Engineer: How can an antibody Fv grip a surface where greasy side chains lie among charges of both signs? That is the problem posed by this ATP cone domain-containing protein from Eubacteriales.

The target is: MKVTKRDGRIQDFDKNKIKVSIMRASDDAKIPLNTSDIENITDSILKEMPEKDVVEVIEIHKVAIKVLKDFGFNKIALLFDEASSLT

The starting Fv is: VH: QVQLVQSGAEVKKPGESLKISCKGSGYTFTDFFIGWVRQKPGKGLEWVGIINPSSGNTRYSPSFQGLVTFSADKSSSTAYLQWSSLQASDTAIYYCARDERFFAEPDFDVWGQGTTVTVSS VL: QSVLTQPPSASGTPGQRVTISCSGGSSNIGIYFVNWYQQLPATAPKLLIYNNNERISGVSDRFSGSKSGTSASLAISGLQSVDEADYFCAADDRSVRGALFGGGTKLTVL

Computed backbone of the complex, before any changes:
């Protein structure tokens, strides 16, 4: 799976970028997530990803926000959206 | 093409205020963050901070927190960096750069030409 | 304090391969991706390498990046006089909650 960035660059999908972005948002929210929480959220994002060869970063971002809200991490979802906003 | 065009050089005295600009063109301004980077004479690059022009949200490097203010005007596709009270140590070139963030990791793909700020008595 | 450490200078002769190191820590390079910027004399920096080892479109394949542990490296093969510039590594840092630049390496082509 490849990811298209907003500037048109294409790169390999790397789930570690999702993990570090969630970790950043949880630190900013002052609601630190443990490794298990980050792994579970990341796995749920991967499971909800569209089944395509190339996915836009905006699509991944929207799935991540939805999953964070589904886990009940609304403040983390808000800060994730603001810090990484692609709107 | 995609460009960031910065305002011209400034010569100021300590204690004066200053606001410099960074105008984006050739892309949707609110789709990218704008980072600010300082380079003192003969020195390296220092991250000053970042603004999301869409929301107005900012994050400052700890070294610059309380010393500068970022803003953006969506209607003019322009980001601003300002000081309320310049010091001689603020003498530097200030760059703006477009930030293509993939999940909050900075990725400065387009840079302005720089604005030289000289603060001397 | 969180810093990215580069040698202040590097040199080589035309045709040689040179490497520029970037040493960081577990709060930056150890968990975040590394970018490299080139600054030609009297010009703005430009993005050269992103995502540890990905070249920006139009950058020669003579430039390559790598990362291992808490360190990164920029390699320039087939050195040319036009490569004479300052080179900066950059990475995000968890404790700073923002970007760090290395101190820069001035590359001289002899």
């Amino acid at each position: 799976m490849k990811v298209t960035k907003r500037d048109g660059r294409i790169q390999d999908f790397d789930k570690n970028k999702i993990k570090v972005s969630i970790m950043r948002a949880s630190d900013d929210a002052k609601i630190p997530l443990n490794t298990s929480d980050i792994e579970n959220i990341t796995d749920s994002i991967l499971k909800e990803m569209p089944e395509k060869d190339v996915v836009e970063v905006i699509e991944i971002h929207k799935v991540a926000i939805k999953v964070l809200k589904d886990f009940g991490f609304n403040k983390i979802a808000l800060l994730f959206d603001e810090a990484s906003s692609l709107t | 093409q995609v460009q960031l065009v910065q305002s011209g050089a400034e010569v100021k005295k300590p204690g004066e205020s200053l606001k410099i600009s960074c105008k984006g063109s050739g892309y949707t301004f609110t789709d990218f963050f704008i980072g600010w980077v300082r380079q003192k004479p003969g020195k390296g690059l220092e991250w000053v901070g970042i603004i999301n022009p869409s929301s107005g949200n900012t994050r400052y490097s700890p070294s610059f927190q309380g010393l500068v203010t970022f803003s953006a005007d969506k209607s003019s596709s322009t980001a601003y960096l300002q000081w309320s009270s310049l010091q001689a140590s603020d003498t530097a070139i200030y760059y703006c750069a477009r930030d293509e963030r993939f999940f909050a990791e900075p990725d400065f793909d387009v840079w302005g030409q720089g604005t030289t700020v000289t603060v001397s008595s | 304090q969180s810093v990215l450490t580069q040698p202040p200078s590097a040199s080589g002769t035309p045709g040689q391969r040179v490497t520029i190191s970037c040493s960081g820590g577990s709060s930056n390079i150890g968990i975040y991706f590394v970018n490299w910027y080139q600054q030609l004399p009297a010009t703005a920096p430009k993005l050269l390498i992103y995502n540890n080892n990905e070249r920006i479109s139009g950058v020669s394949d003579r430039f390559s990046g790598s990362k291992s542990g808490t360190s990164a490296s920029l390699a320039i093969s087939g050195l040319q006089s036009v490569d004479e510039a300052d080179y900066f590594c950059a990475a995000d840092d968890r404790s700073v909650r923002g970007a760090l630049f290395g101190g820069g390496t001035k590359l001289t082509v002899l």

Analyst: Every structure and binding effect here comes from computation, not experiment. Numbering is sequential along each chain. H: and L: mark the heavy and light chains, and unprefixed residues are the target's. Each mutant is built on and compared with the incumbent, the best design so far.

Engineer: In CDR-H3, H:Asp107 forms salt bridges with Lys5 and Arg9, while H:Asp109 sits near the like-charged Asp7. What about H:Asp107Glu with H:Asp109His?

Analyst: Predicted affinity is about unchanged, so the incumbent stays. Glutamate keeps both bridges, and histidine only grazes Asp7 and Arg9. Any relief from repulsion may be offset by H:Glu100 losing its hold on Lys5 and Arg6.

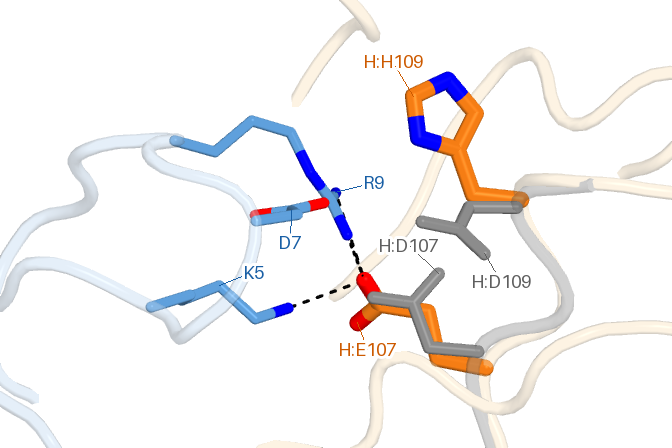
H:Asp107Glu and H:Asp109His near Lys5, Asp7 and Arg9, with old side chains gray, new ones orange and target residues blue. Each close-up shows one of several predicted models, with close polar atoms joined by dashes; only those that persist from model to model count as bonds in the text.

Engineer: Take that pair and add H:Phe33Asn, in CDR-H1, where the ring rests on Ala83.

Analyst: This scores below the incumbent. Asparagine only brushes Ser85 and Leu86. Since the pair alone is neutral, the likely cost is a polar group replacing a nonpolar one.

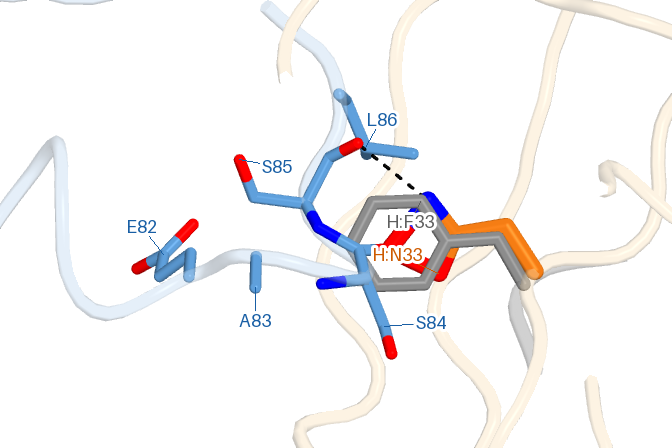
H:Phe33Asn beside target residues Glu82 through Leu86.

Engineer: H:Phe102 in CDR-H3 lies against Val3, Lys17 and Val57, and L:Arg97 in CDR-L3 pairs with Asp28 near Lys30. And H:Phe102Leu with L:Arg97Asn?

Analyst: Predicted affinity is far lower, and no reliable binding arrangement emerges. Losing either the ring or the salt bridge could be responsible.

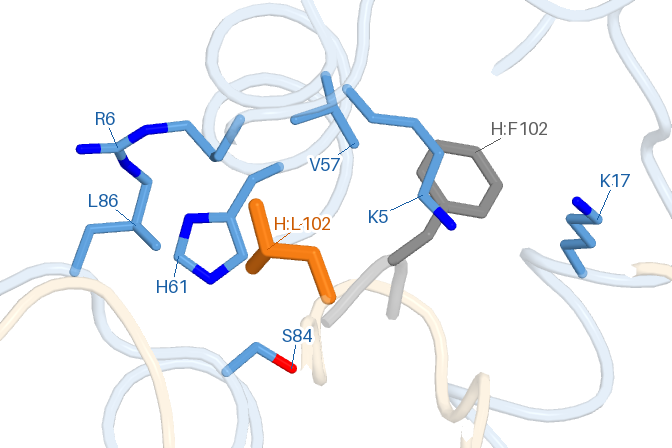
H:Phe102Leu with Lys17, Val57 and His61.

Engineer: H:Asp31 in CDR-H1 skims Arg6 and Leu86, and H:Asn52 in CDR-H2 skims Glu82 and Ser85. What do H:Asp31Thr and H:Asn52Leu do?

Analyst: They are predicted to weaken binding, and the complex's geometry becomes uncertain. Such faint original contacts don't explain the loss.

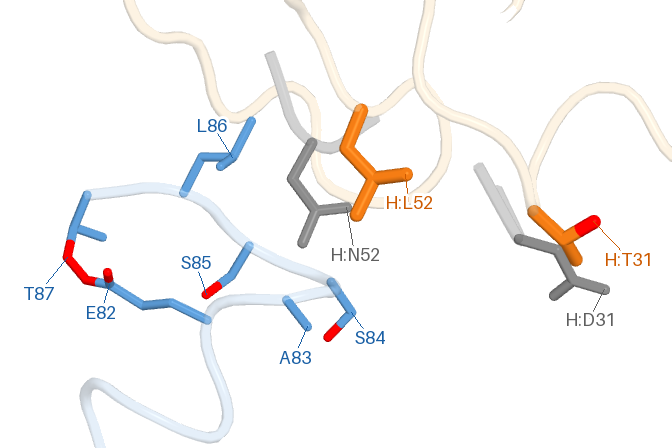
H:Asp31Thr and H:Asn52Leu with target residues Glu82 through Thr87.

Engineer: H:Glu100 lies along Lys5, Arg6 and Asp7, hydrogen-bonding to Arg6's backbone. Suppose H:Glu100Ile accompanies H:Asp107Tyr, at the acid bridging Lys5 and Arg9.

Analyst: That mutant is expected to be a much weaker binder, with no dependable placement. Removing two acids probably leaves this basic patch short of partners.

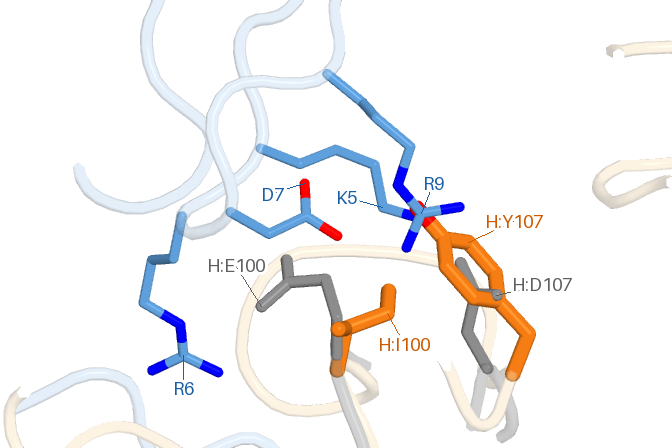
H:Glu100Ile and H:Asp107Tyr, overlaid on the incumbent's pose, near Lys5, Arg6, Asp7 and Arg9.

Engineer: L:Tyr32 in CDR-L1 leans on Val20. How does L:Tyr32Trp fare?

Analyst: It scores far below the incumbent and cannot be placed with confidence. The larger ring may not fit against this helix, or the hydroxyl may matter.

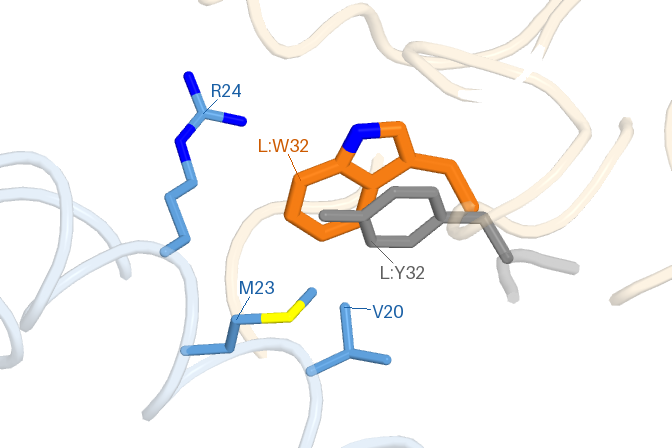
L:Tyr32Trp with Val20, Met23 and Arg24.

Engineer: Framework residue L:Tyr50 rests against Arg9, and L:Asn51 in CDR-L2 touches and hydrogen-bonds to Lys17. What of L:Tyr50Met with L:Asn51Thr?

Analyst: Predicted affinity is lower, and the docking is unclear. Rings suit arginine's flat charged group and amides accept bonds from lysine, so either loss could matter.

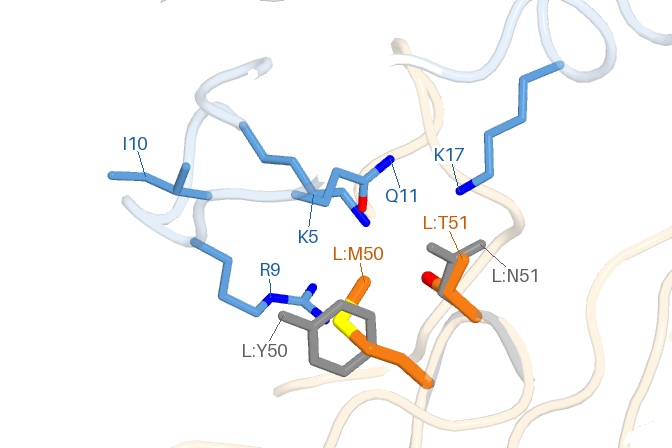
L:Tyr50Met and L:Asn51Thr, overlaid on the incumbent's pose, near Arg9, Gln11 and Lys17.

Engineer: Consider H:Glu100Asp and H:Asp107Glu at the Lys5 patch, plus L:Asp92Glu, at the CDR-L3 acid paired with Arg24.

Analyst: This scores above the incumbent and replaces it. The salt bridges and the bond to Arg6's backbone survive, while H:Asp31 gains a bridge to Arg6. Changing reach while keeping charge may improve the fit, though no single mutation can be credited.

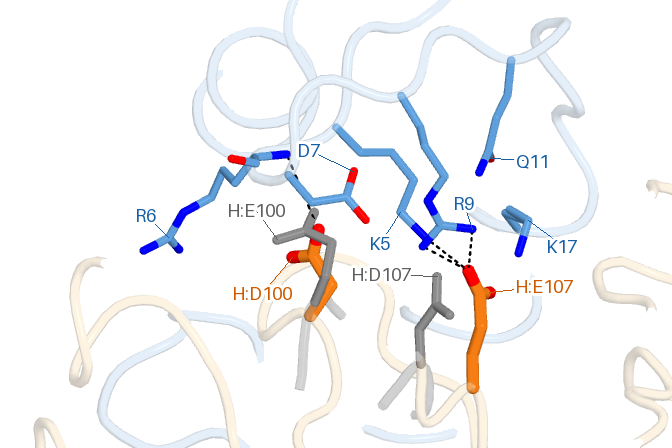
H:Glu100Asp and H:Asp107Glu with Lys5, Arg6, Asp7 and Arg9.

Engineer: H:Arg101 now makes only glancing contact with Ala83. What happens with H:Arg101Gly?

Analyst: It is predicted to strengthen binding and is carried forward. Glycine's backbone hydrogen-bonds to Arg6, and H:Asp100 gains a backbone bond to Lys5 and a bridge to Arg9, although H:Asp31 loses its bridge. Shedding a bulky positive side chain probably lets the loop settle against this basic stretch.

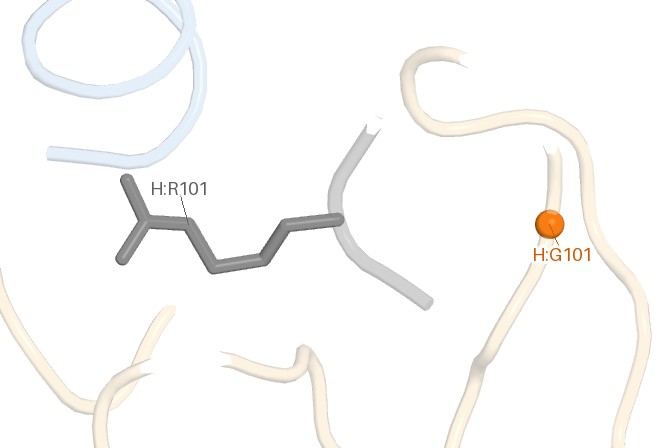
H:Arg101Gly, with the old binder overlaid on the new pose and no target residue close enough to draw.

Engineer: H:Phe103 nestles among Ser21, Val57, Ile60, His61 and Phe80, with a backbone bond to Arg24. L:Ile31 in CDR-L1 touches Met23. And H:Phe103Asn with L:Ile31Pro?

Analyst: Predicted affinity is much lower, with no trustworthy complex. An amide is probably a poor filling for that greasy pocket, but proline could also distort CDR-L1.

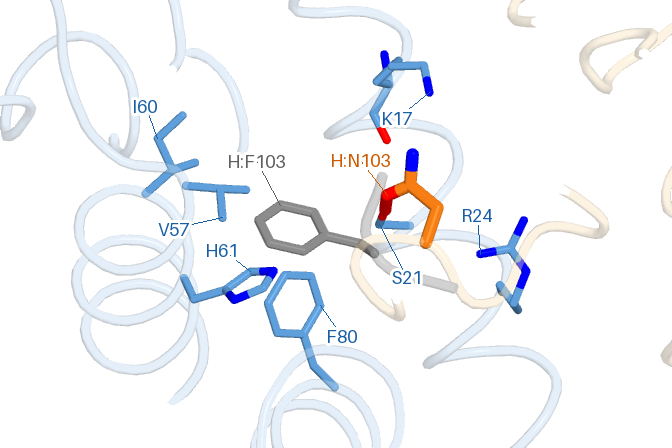
H:Phe103Asn with Ser21, Val57, Ile60, His61 and Phe80.

Engineer: H:Asp109 now bridges to Arg9 but remains near Asp7, and L:Glu54 in CDR-L2 is near Asp12. What about H:Asp109His with L:Glu54Asp?

Analyst: The mutant is expected to be a stronger binder and becomes the incumbent. Histidine lightly touches Asp7 and Arg9, and the shorter acid just reaches Gln11. Easing two repulsions may outweigh the lost bridge. The histidine brought no gain in its earlier pairing, so context or L:Asp54 may matter.

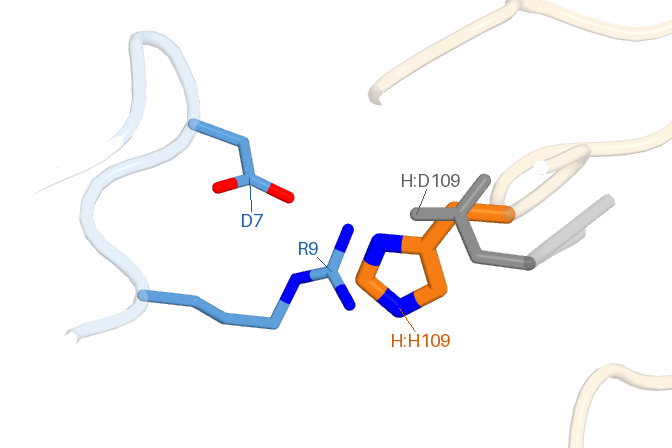
H:Asp109His beside Asp7 and Arg9.

Engineer: H:Phe102 contacts Lys17, Ile18 and Val57, while L:Tyr50 and L:Ile56 both lie against Arg9. Try H:Phe102Met, L:Tyr50His and L:Ile56Tyr.

Analyst: Together they score far below the incumbent. The Fv shifts, methionine meets Val57 and His61, and both light-chain positions largely let go of Arg9. H:Glu107 also loses Lys5. The original shapes probably help hold the Fv in register.

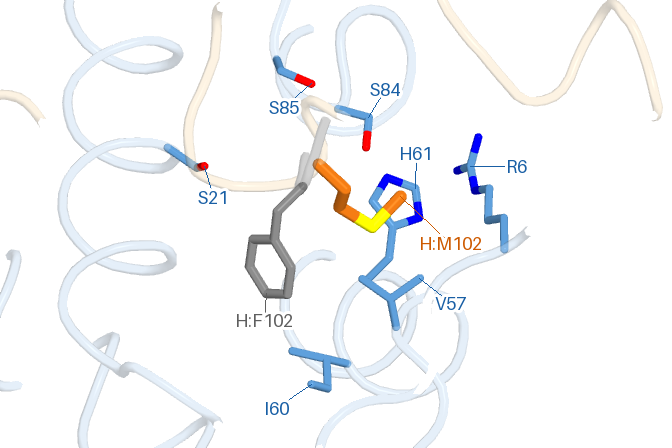
H:Phe102Met with Ser21, Val57, Ile60 and His61.

Engineer: H:Phe33 touches Ala83 and Ser85, and H:Phe103 fills its pocket, now also reaching Ile18, Ser84 and Leu86. What do H:Phe33Val and H:Phe103Leu give?

Analyst: Predicted affinity is higher, and both are kept. Valine hardly touches the target. Leucine retains Ser21, Val57, His61 and Phe80, with backbone bonds to Ser21 and Arg24. H:Thr30 and H:Asn52 gain hydrogen bonds to Ser85, and H:Phe102 reaches Ile60. Smaller, still nonpolar side chains may allow closer seating, though their separate effects are unknown.

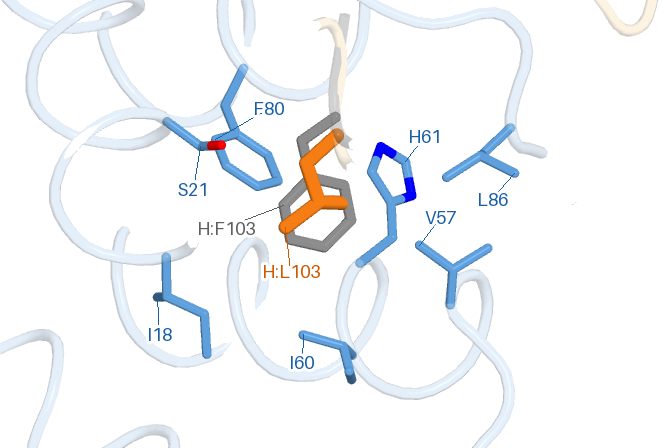
H:Phe103Leu with Ser21, Val57, Ile60, His61 and Phe80.

Engineer: H:Asp31 is just in reach of Arg6 and Ser85, and L:Ile56 in CDR-L2 presses on Arg9. How about H:Asp31Tyr with L:Ile56Ala?

Analyst: They are predicted to weaken binding greatly. Tyrosine lies against Arg6, but alanine makes no lasting contact, and hydrogen bonds from H:Thr30 to Ser85 and from H:Asn52 and H:Asn57 to Glu82 disappear. The new ring apparently cannot repay those losses.

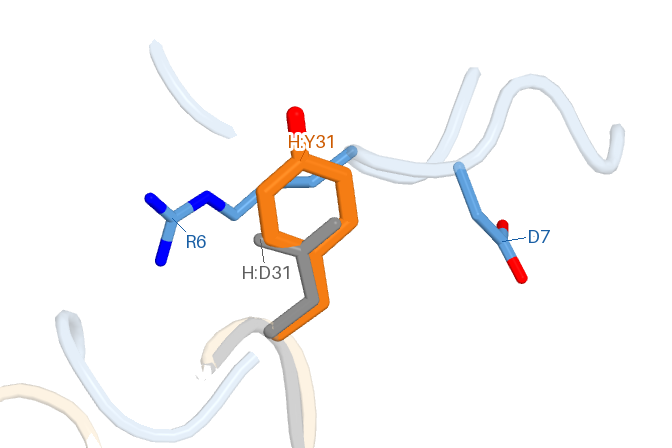
H:Asp31Tyr near Arg6 and Asp7, with the old binder overlaid on the new pose.

Engineer: H:Phe32 in CDR-H1 covers Arg6 and Asp7, and H:Phe102 contacts Val3, Lys17, Val57 and Ile60. And H:Phe32Ser with H:Phe102Asp?

Analyst: Predicted affinity is far lower, and the binding mode is unresolved. Two rings are gone, and burying a carboxylate among valines and isoleucine is probably costly, even with Lys17 nearby.

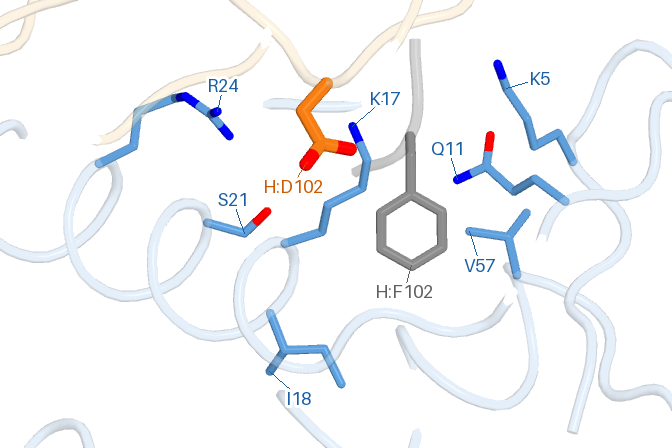
H:Phe102Asp, overlaid on the incumbent's pose, with Lys17, Ile18 and Val57.

Engineer: H:Leu103 sits against Ser21, Val57, His61 and Phe80. What does H:Leu103Arg do?

Analyst: It scores far below the incumbent, with no convincing fit. A pocket that accepts phenylalanine or leucine probably cannot accommodate a long, charged side chain.

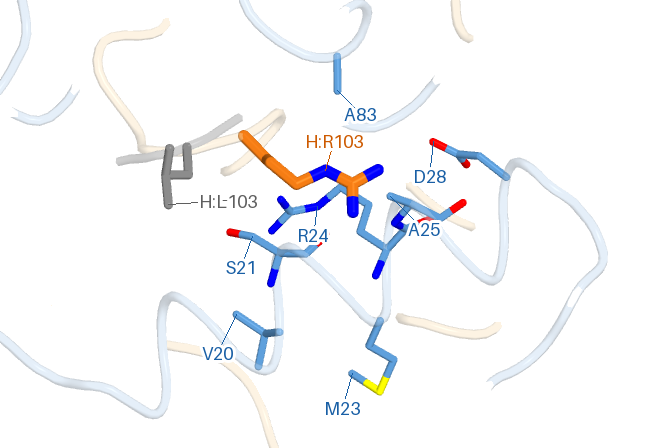
H:Leu103Arg, overlaid on the incumbent's pose, with Ser21, Arg24 and Asp28.

Engineer: H:Arg59 in CDR-H2 pairs with Asp28, H:Arg98 grazes Asp7, and L:Glu92 pairs with Arg24. Consider H:Arg59Ala, H:Arg98Tyr and L:Glu92Val.

Analyst: The expected result is a much weaker binder, whose position is uncertain. Removing two salt bridges to the same helix is a plausible cause.

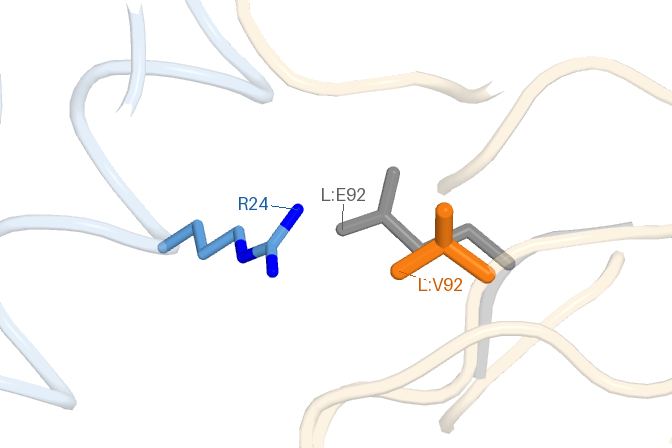
L:Glu92Val opposite Arg24.

Engineer: And L:Glu92Tyr alone, at that partner of Arg24?

Analyst: Predicted affinity is much lower. Tyrosine lies against Arg24 without a salt bridge, H:Leu103 loses its backbone bond to Ser21, and L:Tyr32 loses Met23. Contact alone seems no substitute for negative charge here.

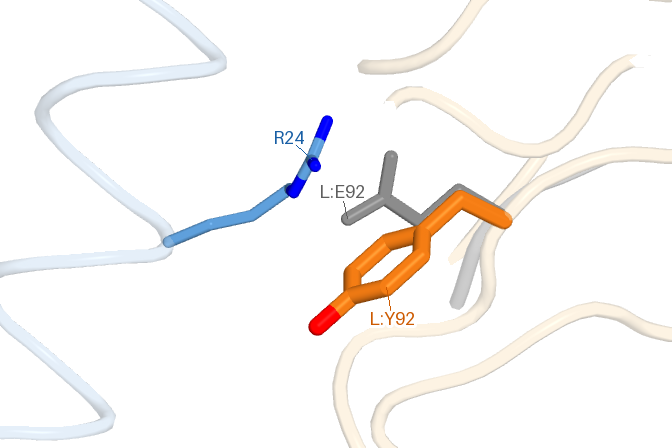
L:Glu92Tyr opposite Arg24.

Engineer: Which design comes out best?

Analyst: The one carrying H:Phe33Val, H:Glu100Asp, H:Arg101Gly, H:Phe103Leu, H:Asp107Glu, H:Asp109His, L:Glu54Asp and L:Asp92Glu. It scores far above the start, with a confidently predicted interface.

Its sequence is: VH: QVQLVQSGAEVKKPGESLKISCKGSGYTFTDFVIGWVRQKPGKGLEWVGIINPSSGNTRYSPSFQGLVTFSADKSSSTAYLQWSSLQASDTAIYYCARDDGFLAEPEFHVWGQGTTVTVSS VL: QSVLTQPPSASGTPGQRVTISCSGGSSNIGIYFVNWYQQLPATAPKLLIYNNNDRISGVSDRFSGSKSGTSASLAISGLQSVDEADYFCAAEDRSVRGALFGGGTKLTVL

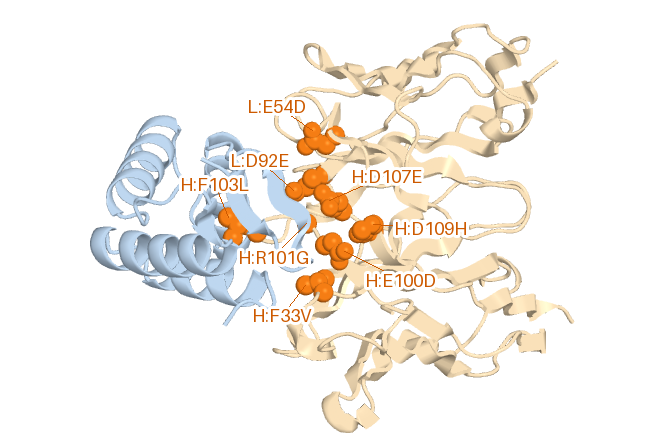
The final complex, with the target pale blue, the binder pale orange and side chains that differ from the start as orange spheres.

Engineer: So what does this target want?

Analyst: The predictions favor a nonpolar CDR-H3 tip, with H:Phe102 and H:Leu103 against the Val57, Ile60 and Phe80 region, preceded by glycine at H:101. Around it they favor matched charges: acids at H:100 and H:107 by Lys5 and Arg9, an acid at L:92 for Arg24, and H:Arg59 and L:Arg97 for Asp28. They also favor keeping L:Tyr32 on Val20, H:Phe32 on Arg6, L:Tyr50 and L:Ile56 on Arg9, and the asparagines that bond to Lys17, Glu82 and Ser85, though much of this rests on combined mutations.

The clearest things to avoid are arginine at H:101 or H:103, tryptophan at L:32 and an uncharged replacement at L:92. More tentatively, the predictions disfavor polar side chains at H:33, H:102 or H:103, and acids crowding Asp7 from H:109 or Asp12 from L:54.